# Substitutions in a minibinder against a Spirosoma DUF4377 protein

The starting design was a 69-residue minibinder, set against a DUF4377 domain-containing protein from Spirosoma through three strands and nearby loops.

Target: MKSLIRFFAAPLLGLSMLCACQSQPSDATPSDKVALGFQKSARLASGLTVRVDSLTDSRCPTGVTCIWAGQAVAAVTISAGADAQTRRLVLEPGQANRRDSTTVLFDNVTYKVVLREVIPYPVGNERPEQRAIIQIARL

Starting binder: WIEGRPYTFEEVLELLRRDGALSDVEFRKIPNTYEARVRDREGRRYRVILFPFTDENGEEKFNIAIVPQ

Predicted complex (target, then binder):
């Protein structure tokens, strides 16, 4: 009457160290350029936030003849905290023009805002969702 | 001749009527474009493709492509 042998070999519960590689997320070089779709926003290296309020593209697709070269148009809101300013930027193929850039003033600092491209460039009669490539630089 | 500028939708319709484009003018919306299939006076078929944008006054305007069939 003496045989309570409880041999539970304790399983080696190695708590596998979840090496959550906390990547250092903010060591990247600050970006002054971003690709944004309709109603998307991003904070840029300047500390400003840019939002694409509308994006339309009437540029002539490759492989067809149009009556006009067309234009891509982005309406954007640039903000610094609670302060916001809206701009219309226009990209015309094959022409340097002043409508692809603008300036905004926040706290006595002037910034240049540039619509660099709208991607993808039109092909055929279908338009997948497009993104505006927007750059902001302190003047 | 068609002047190389943006057009309103009403101006597009007038261009098609003036040029004698025959029936089957049905503009279908495809992502960010409109398309119609038309015939000229000689019965030749072509597609009219409209590329919309909003001008500085908030009005919708179109670029136009004419593509032979």
């Amino acid at each position: 009457m003496k045989s309570l042998i409880r041999f539970f070999a304790a399983p080696l519960l190695g708590l596998s160290m979840l090496c959550a590689c906390q990547s250092q997320p903010s060591d990247a070089t600050p970006s002054d350029k971003v690709a944004l779709g309709f109603q998307k926003s991003a904070r840029l290296a300047s500390g400003l936030t840019v939002r694409v309020d509308s994006l339309t593209d009437s540029r002539c697709p490759t492989g067809v003849t149009c009556i006009w070269a067309g234009q891509a148009v982005a309406a954007v809101t640039i903000s610094a905290g609670a302060d916001a300013q809206t701009r219309r930027l226009v990209l015309e193929p094959g022409q340097a023009n002043r409508r692809d850039s603008t300036t905004v003033l926040f706290d006595n600092v002037t910034y240049k805002v540039v619509l660099r491209e709208v991607i993808p460039y039109p092909v055929g009669n279908e338009r997948p969702e497009q993104r505006a490539i927007i750059q902001i630089a302190r003047l | 001749w068609i002047e190389g500028r943006p057009y309103t939708f009403e101006e597009v319709l007038e261009l098609l009527r003036r040029d004698g484009a025959l029936s089957d003018v049905e503009f279908r919306k495809i992502p960010n474009t409109y398309e119609a299939r038309v015939r000229d006076r000689e019965g030749r078929r072509y597609r009219v493709i409209l590329f919309p944008f909003t001008d500085e006054n908030g009005e919708e305007k179109f670029n136009i492509a004419i593509v032979p069939q």

All structures and outcomes here are a model's predictions, plausible but never checked by experiment.

Binder strand 4 lay along a target loop, where binder I64 paired backbones with target I67 and binder N63 hydrogen-bonded to the backbone of target S58 and W68. Binder I2 and Y7 covered target I67, and binder P6 rested on target W68. On strand 3, binder F51 and F53 both met target S58, while on strand 2, binder T33 and E35 hydrogen-bonded to target N125.

Each variant was made from the best binder so far, called the baseline, and compared with it. Substitutions always refer to the binder.

## A65→E

With A65→E in place, predicted binding was much weaker than the baseline's. The alanine had grazed target V64, T65 and C66, and the variant had no reliable pose. A longer, charged side chain probably fitted poorly against this largely nonpolar stretch.

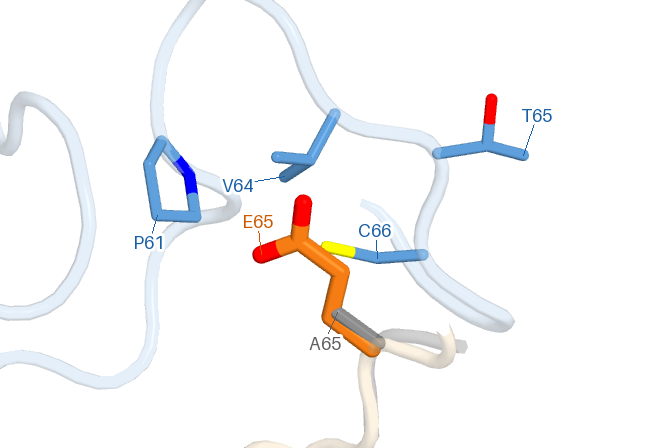
A65→E laid onto the baseline pose, with the old side chain gray, the new one orange and target P61, V64, T65 and C66 blue. In every panel, a dashed line is a polar contact in that particular model; a bond that most other predictions lack is treated as absent in the text.

## P52→I, I64→P and A65→E

Given P52→I, I64→P and A65→E, affinity was expected to fall steeply. No dependable complex emerged. Proline lacks an amide hydrogen and could disrupt the backbone pairing with target I67, but A65→E had already been very costly alone.

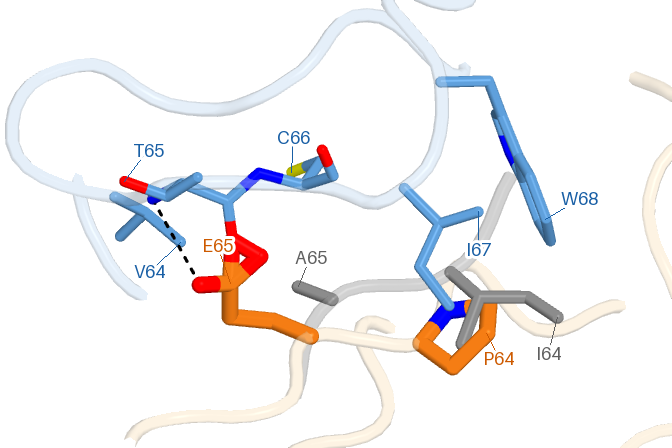
A65→E and I64→P beside target V64 through W68.

## P31→Y, E35→L and A65→T

The modelled effect of P31→Y, E35→L and A65→T was a large loss of binding. The binder could not be placed with confidence. Leucine cannot keep the glutamate's hydrogen bond to target N125, and branched threonine may have crowded the target loop, though neither was tested alone.

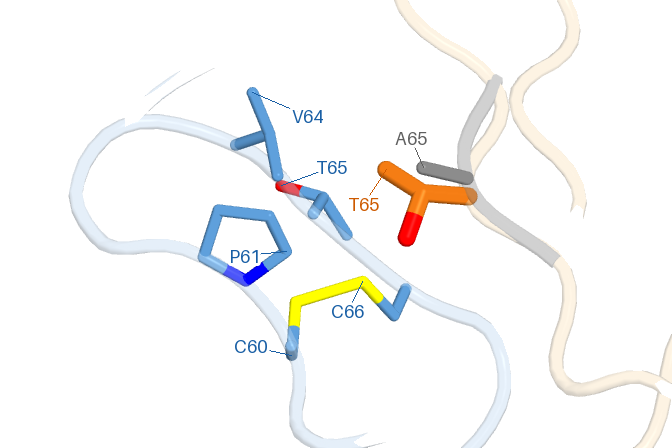
A65→T laid onto the baseline pose, near target C60, P61, V64, T65 and C66.

## D55→K

With D55→K, the model predicted weaker binding. Both side chains only brushed target R88, while binder F53 shifted from target S58 to V73. Replacing a negative charge with a positive one near an arginine was plausibly unfavorable even without close contact.

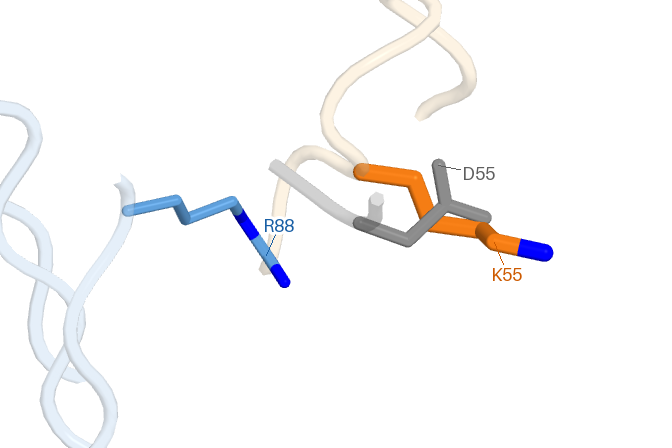
D55→K beside target R88.

## T33→S and F51→W

After T33→S and F51→W, affinity was expected to decrease. The serine lost the threonine's hydrogen bond to the backbone of target N125. The tryptophan kept the contacts with target S58, P61 and R127 and added C66, and binder E56 gained a salt bridge to target R88. The lost bond or the bulkier ring may have outweighed these additions.

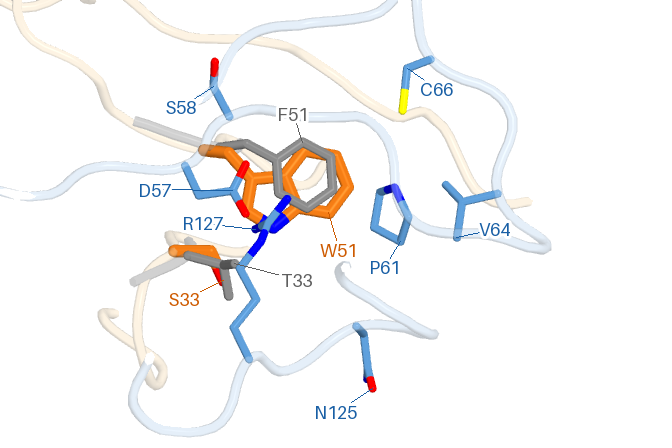
F51→W and T33→S with target S58, P61, C66, N125 and R127.

## R47→K, F51→D and F53→Y

The computed effect of R47→K, F51→D and F53→Y was sharply reduced binding. There was no trustworthy pose to inspect. One suspect was the aspartate, which put a short, charged group where a ring had lain against target S58, P61 and R127.

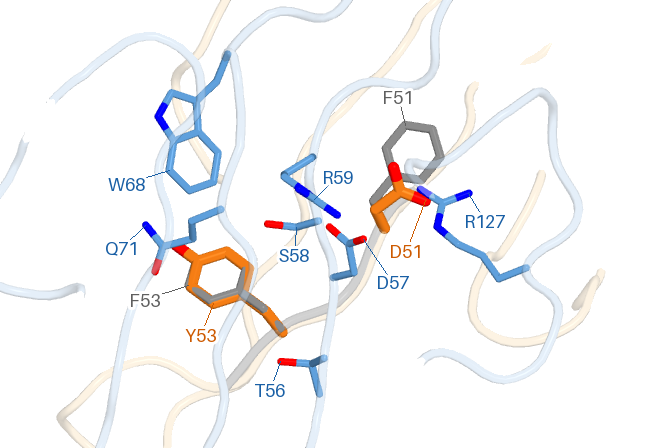
F51→D and F53→Y laid onto the baseline pose, near target D57, S58, W68, Q71 and R127.

## P6→R, Y7→F and I64→A

With P6→R, Y7→F and I64→A, predicted binding was far weaker. The original residues had all covered target I67 or W68, and the variant found no convincing placement. Thinning that hydrophobic cover while adding a charge may have been responsible.

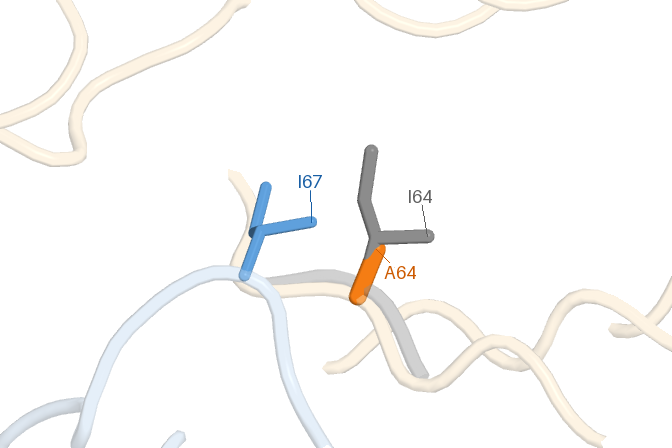
I64→A beside target I67.

## P6→Q and A65→L

Given P6→Q and A65→L, affinity was expected to drop greatly, and the pose was again uncertain. Glutamate, threonine and leucine at binder position 65 had now all accompanied large losses. That suggested little room beside target V64 and C66, although only glutamate was tried alone.

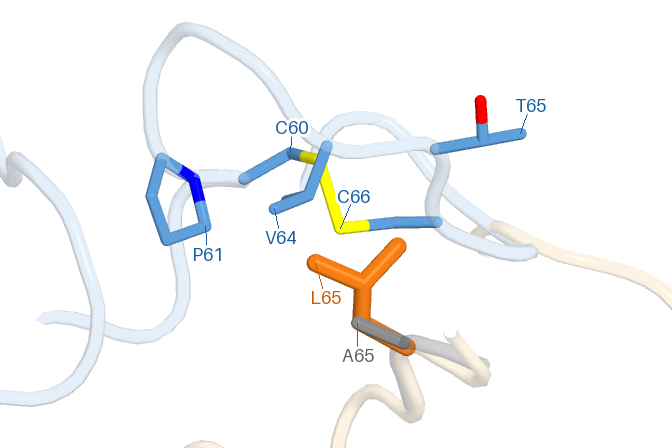
A65→L laid onto the baseline pose, near target C60, P61, V64, T65 and C66.

## P6→L and V67→Q

The predicted effect of P6→L and V67→Q was reduced binding. The leucine kept the contact with target W68 and reached S58, while the glutamine, like the valine, only skimmed target V64. Binder P31 and N32 gained hydrogen bonds to target N125, but binder F51 left target S58 and R127, hinting at a less favorable seating.

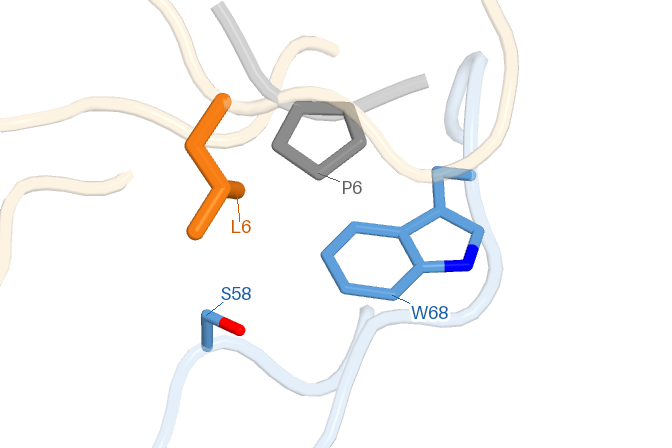
P6→L with target S58 and W68.

## P52→L

With P52→L in place, modelled binding was about the same, so the starting design remained the baseline. Either residue made only glancing contact with target T56, D57 and S58. A new hydrogen bond from the backbone of binder T54 to target T56 brought no evident benefit.

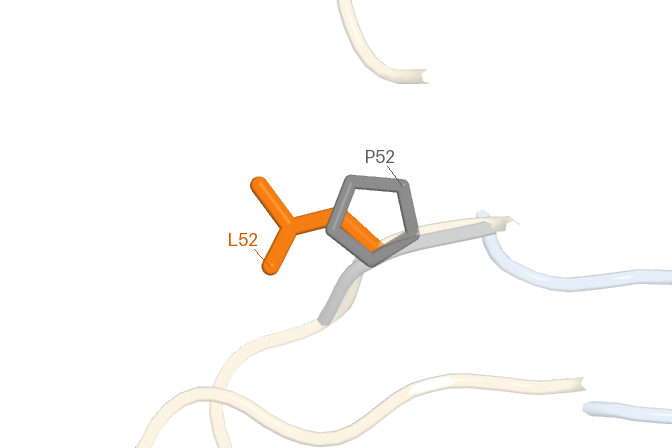
P52→L, with no target residue near enough to be drawn.

## E3→V and P6→E

After E3→V and P6→E, affinity was expected to decrease sharply. No reliable pose was found. Binder E3 had hardly reached target I67, whereas binder P6 had lain on target W68, so exchanging that nonpolar ring for a charge seemed the likelier cause.

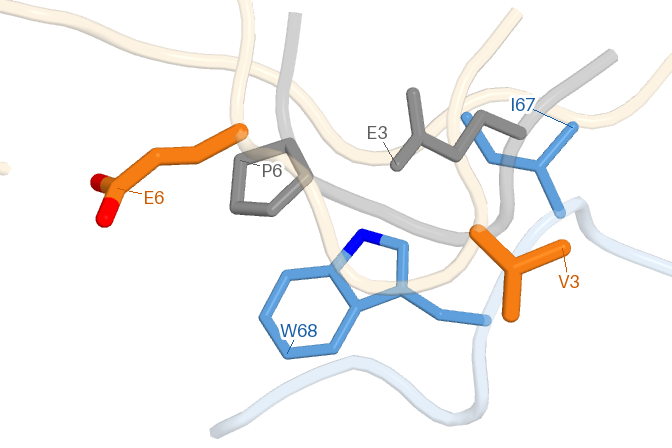
P6→E and E3→V with target I67 and W68.

## F53→Y

The computed effect of F53→Y was improved binding, and this variant became the baseline. The ring stayed on target W68 and Q71, traded target S58 for V73, and gained a hydrogen bond to target R88. Binder P52 also paired backbones with target S58, and binder T54 hydrogen-bonded to target T56. Tyrosine apparently suited a site offering both nonpolar surface and polar partners.

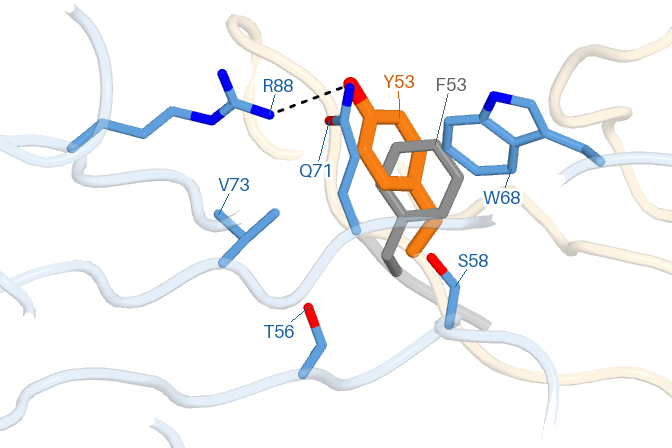
F53→Y among target T56, S58, W68, Q71, V73 and R88.

## G4→P, V25→T and Y53→F

With G4→P, V25→T and Y53→F, predicted binding was weaker than for the new baseline. The proline settled on target W68, and binder position 25 made no lasting contact with either side chain. The hydrogen bonds gained with tyrosine disappeared, pointing to the reversion as the likely cost, despite a salt bridge from binder E56 to target R88.

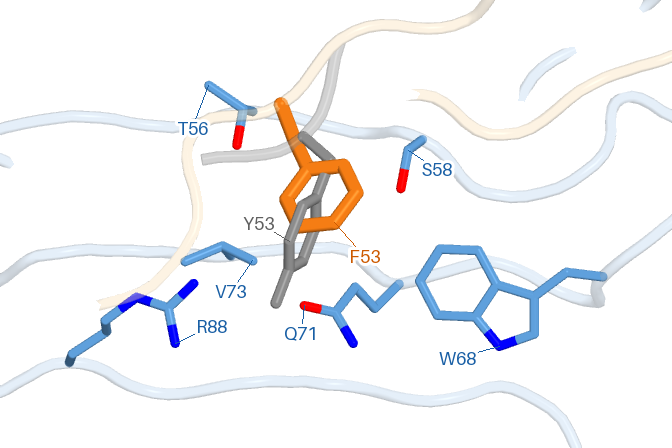
Y53→F among target T56, S58, W68, Q71, V73 and R88.

## G4→P, P31→K and V67→I

Given G4→P, P31→K and V67→I, affinity was expected to increase, and all three were carried forward. Marginal contacts became real packing for binder P4 on target W68 and binder K31 on target R127, while binder I67 still only grazed target V64. Binder T54 lost its backbone bond to target T56. Proline often stacks well on tryptophan and stiffens loops, but its share of the gain was not isolated.

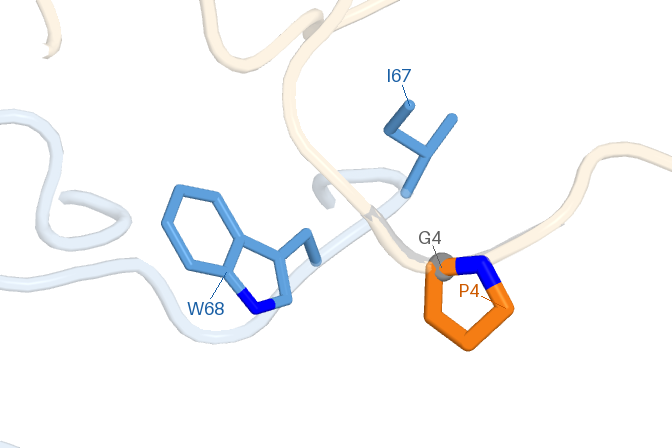
G4→P beside target I67 and W68.

## N32→A and E56→M

The modelled effect of N32→A and E56→M was stronger binding, and both joined the baseline. Binder N32 had by then no stable contact, whereas the alanine paired backbones with target N125 and lay against target E126 and R127. Binder K31 gained a salt bridge to target E126.

The glutamate had leaned on target R88, but the methionine spread over target T56, V73 and A75, a strand surface suited to a flexible hydrophobic chain. Either substitution, or both, could explain the gain.

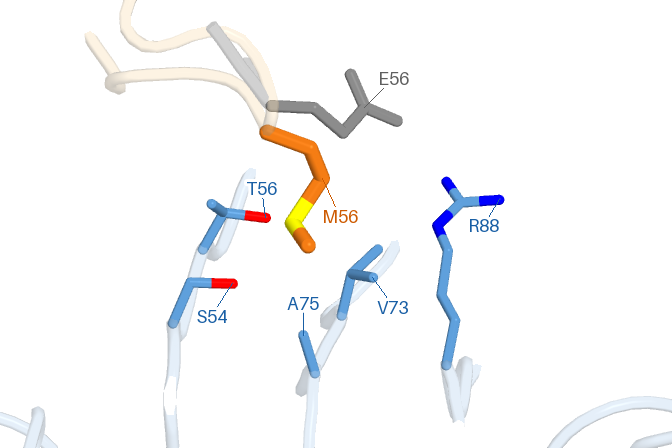
E56→M, with the old binder laid onto the new pose, near target S54, T56, V73, A75 and R88.

## N63→L

With N63→L in place, predicted binding was much weaker. Leucine touched target S58 and W68 but could not replace the asparagine's hydrogen bonds to their backbone. The salt bridge from binder K31 to target E126 also disappeared. The two side chains are similar in size, so the polar amide was probably what mattered.

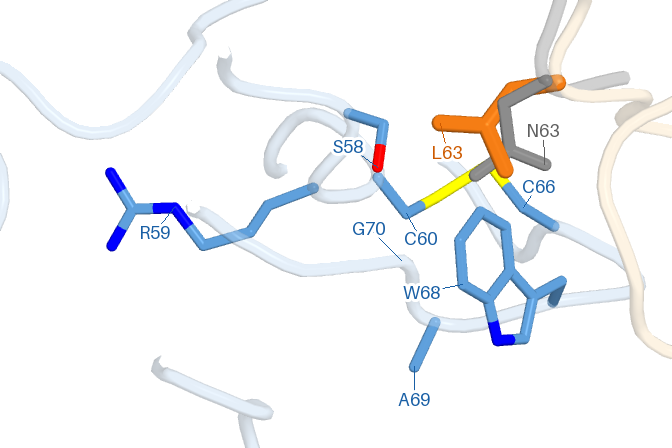
N63→L among target S58, C60, C66, W68 and their neighbors.

## K31→Y and A32→L

After K31→Y and A32→L, affinity was expected to fall substantially. The salt bridge to target E126 and the backbone pairing with target N125 were both lost. The tyrosine scarcely reached the target, and the leucine held only target R127. The bulkier pair may have displaced the loop, and a hydrogen bond from binder E35 to target N125 did not compensate.

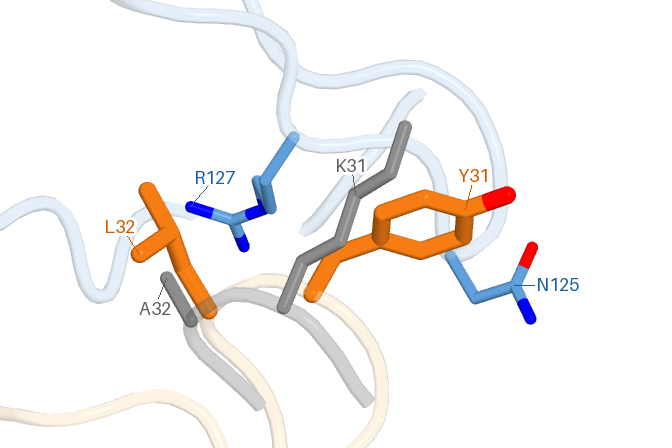
A32→L and K31→Y, with the old binder laid onto the new pose, near target N125 and R127.

## P6→A

The computed effect of P6→A was binding comparable to the baseline's, and proline was retained. Both residues rested on target W68, suggesting that a small nonpolar side chain was enough, at least with binder P4 also present.

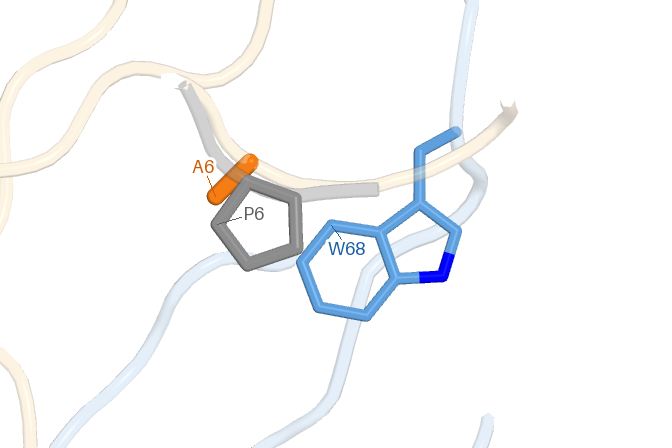
P6→A beside target W68.

## What this target wants from a binder

The best design carried G4→P, P31→K, N32→A, F53→Y, E56→M and V67→I. It was predicted to bind far better than the starting design, with a confidently modelled interface.

Final binder: WIEPRPYTFEEVLELLRRDGALSDVEFRKIKATYEARVRDREGRRYRVILFPYTDMNGEEKFNIAIIPQ

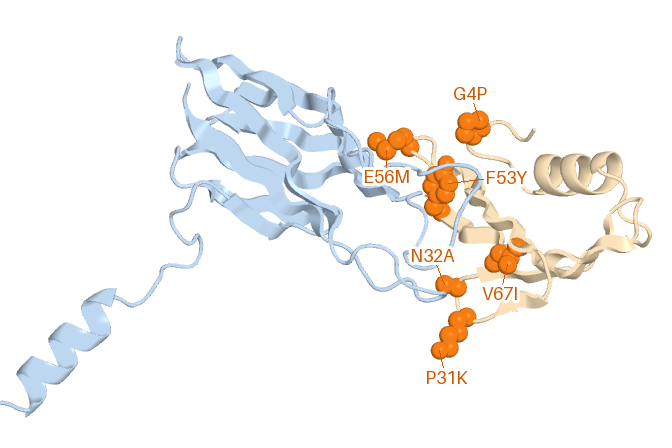
The final complex, with the target pale blue, the binder pale orange and side chains that differ from the start as orange spheres.

The predictions favored a close fit to the target loop from V64 to W68. Binder N63 supplied an amide for backbone hydrogen bonds, binder I64 supplied backbone pairing and hydrophobic packing, and binder A65 was small enough to sit close. Binder I2 and Y7 covered target I67, with compact nonpolar residues at binder positions 4 and 6 against target W68.

Around that core, they favored phenylalanine at binder position 51 and tyrosine at 53. In the final complex the tyrosine lay on target D57 and S58 without its bond to target R88, so that bond may not be its whole value. Binder M56 provided hydrophobic cover near target V73 and A75, while positively charged K31 and small A32 on the binder engaged target N125 through R127.

The clearest things to avoid, each predicted to weaken binding alone, were leucine at binder position 63, glutamate at 65 and lysine at 55. Combined substitutions also argued, less certainly, against other larger residues at binder position 65, charges at 6 or 51, and bulky residues at 31 and 32.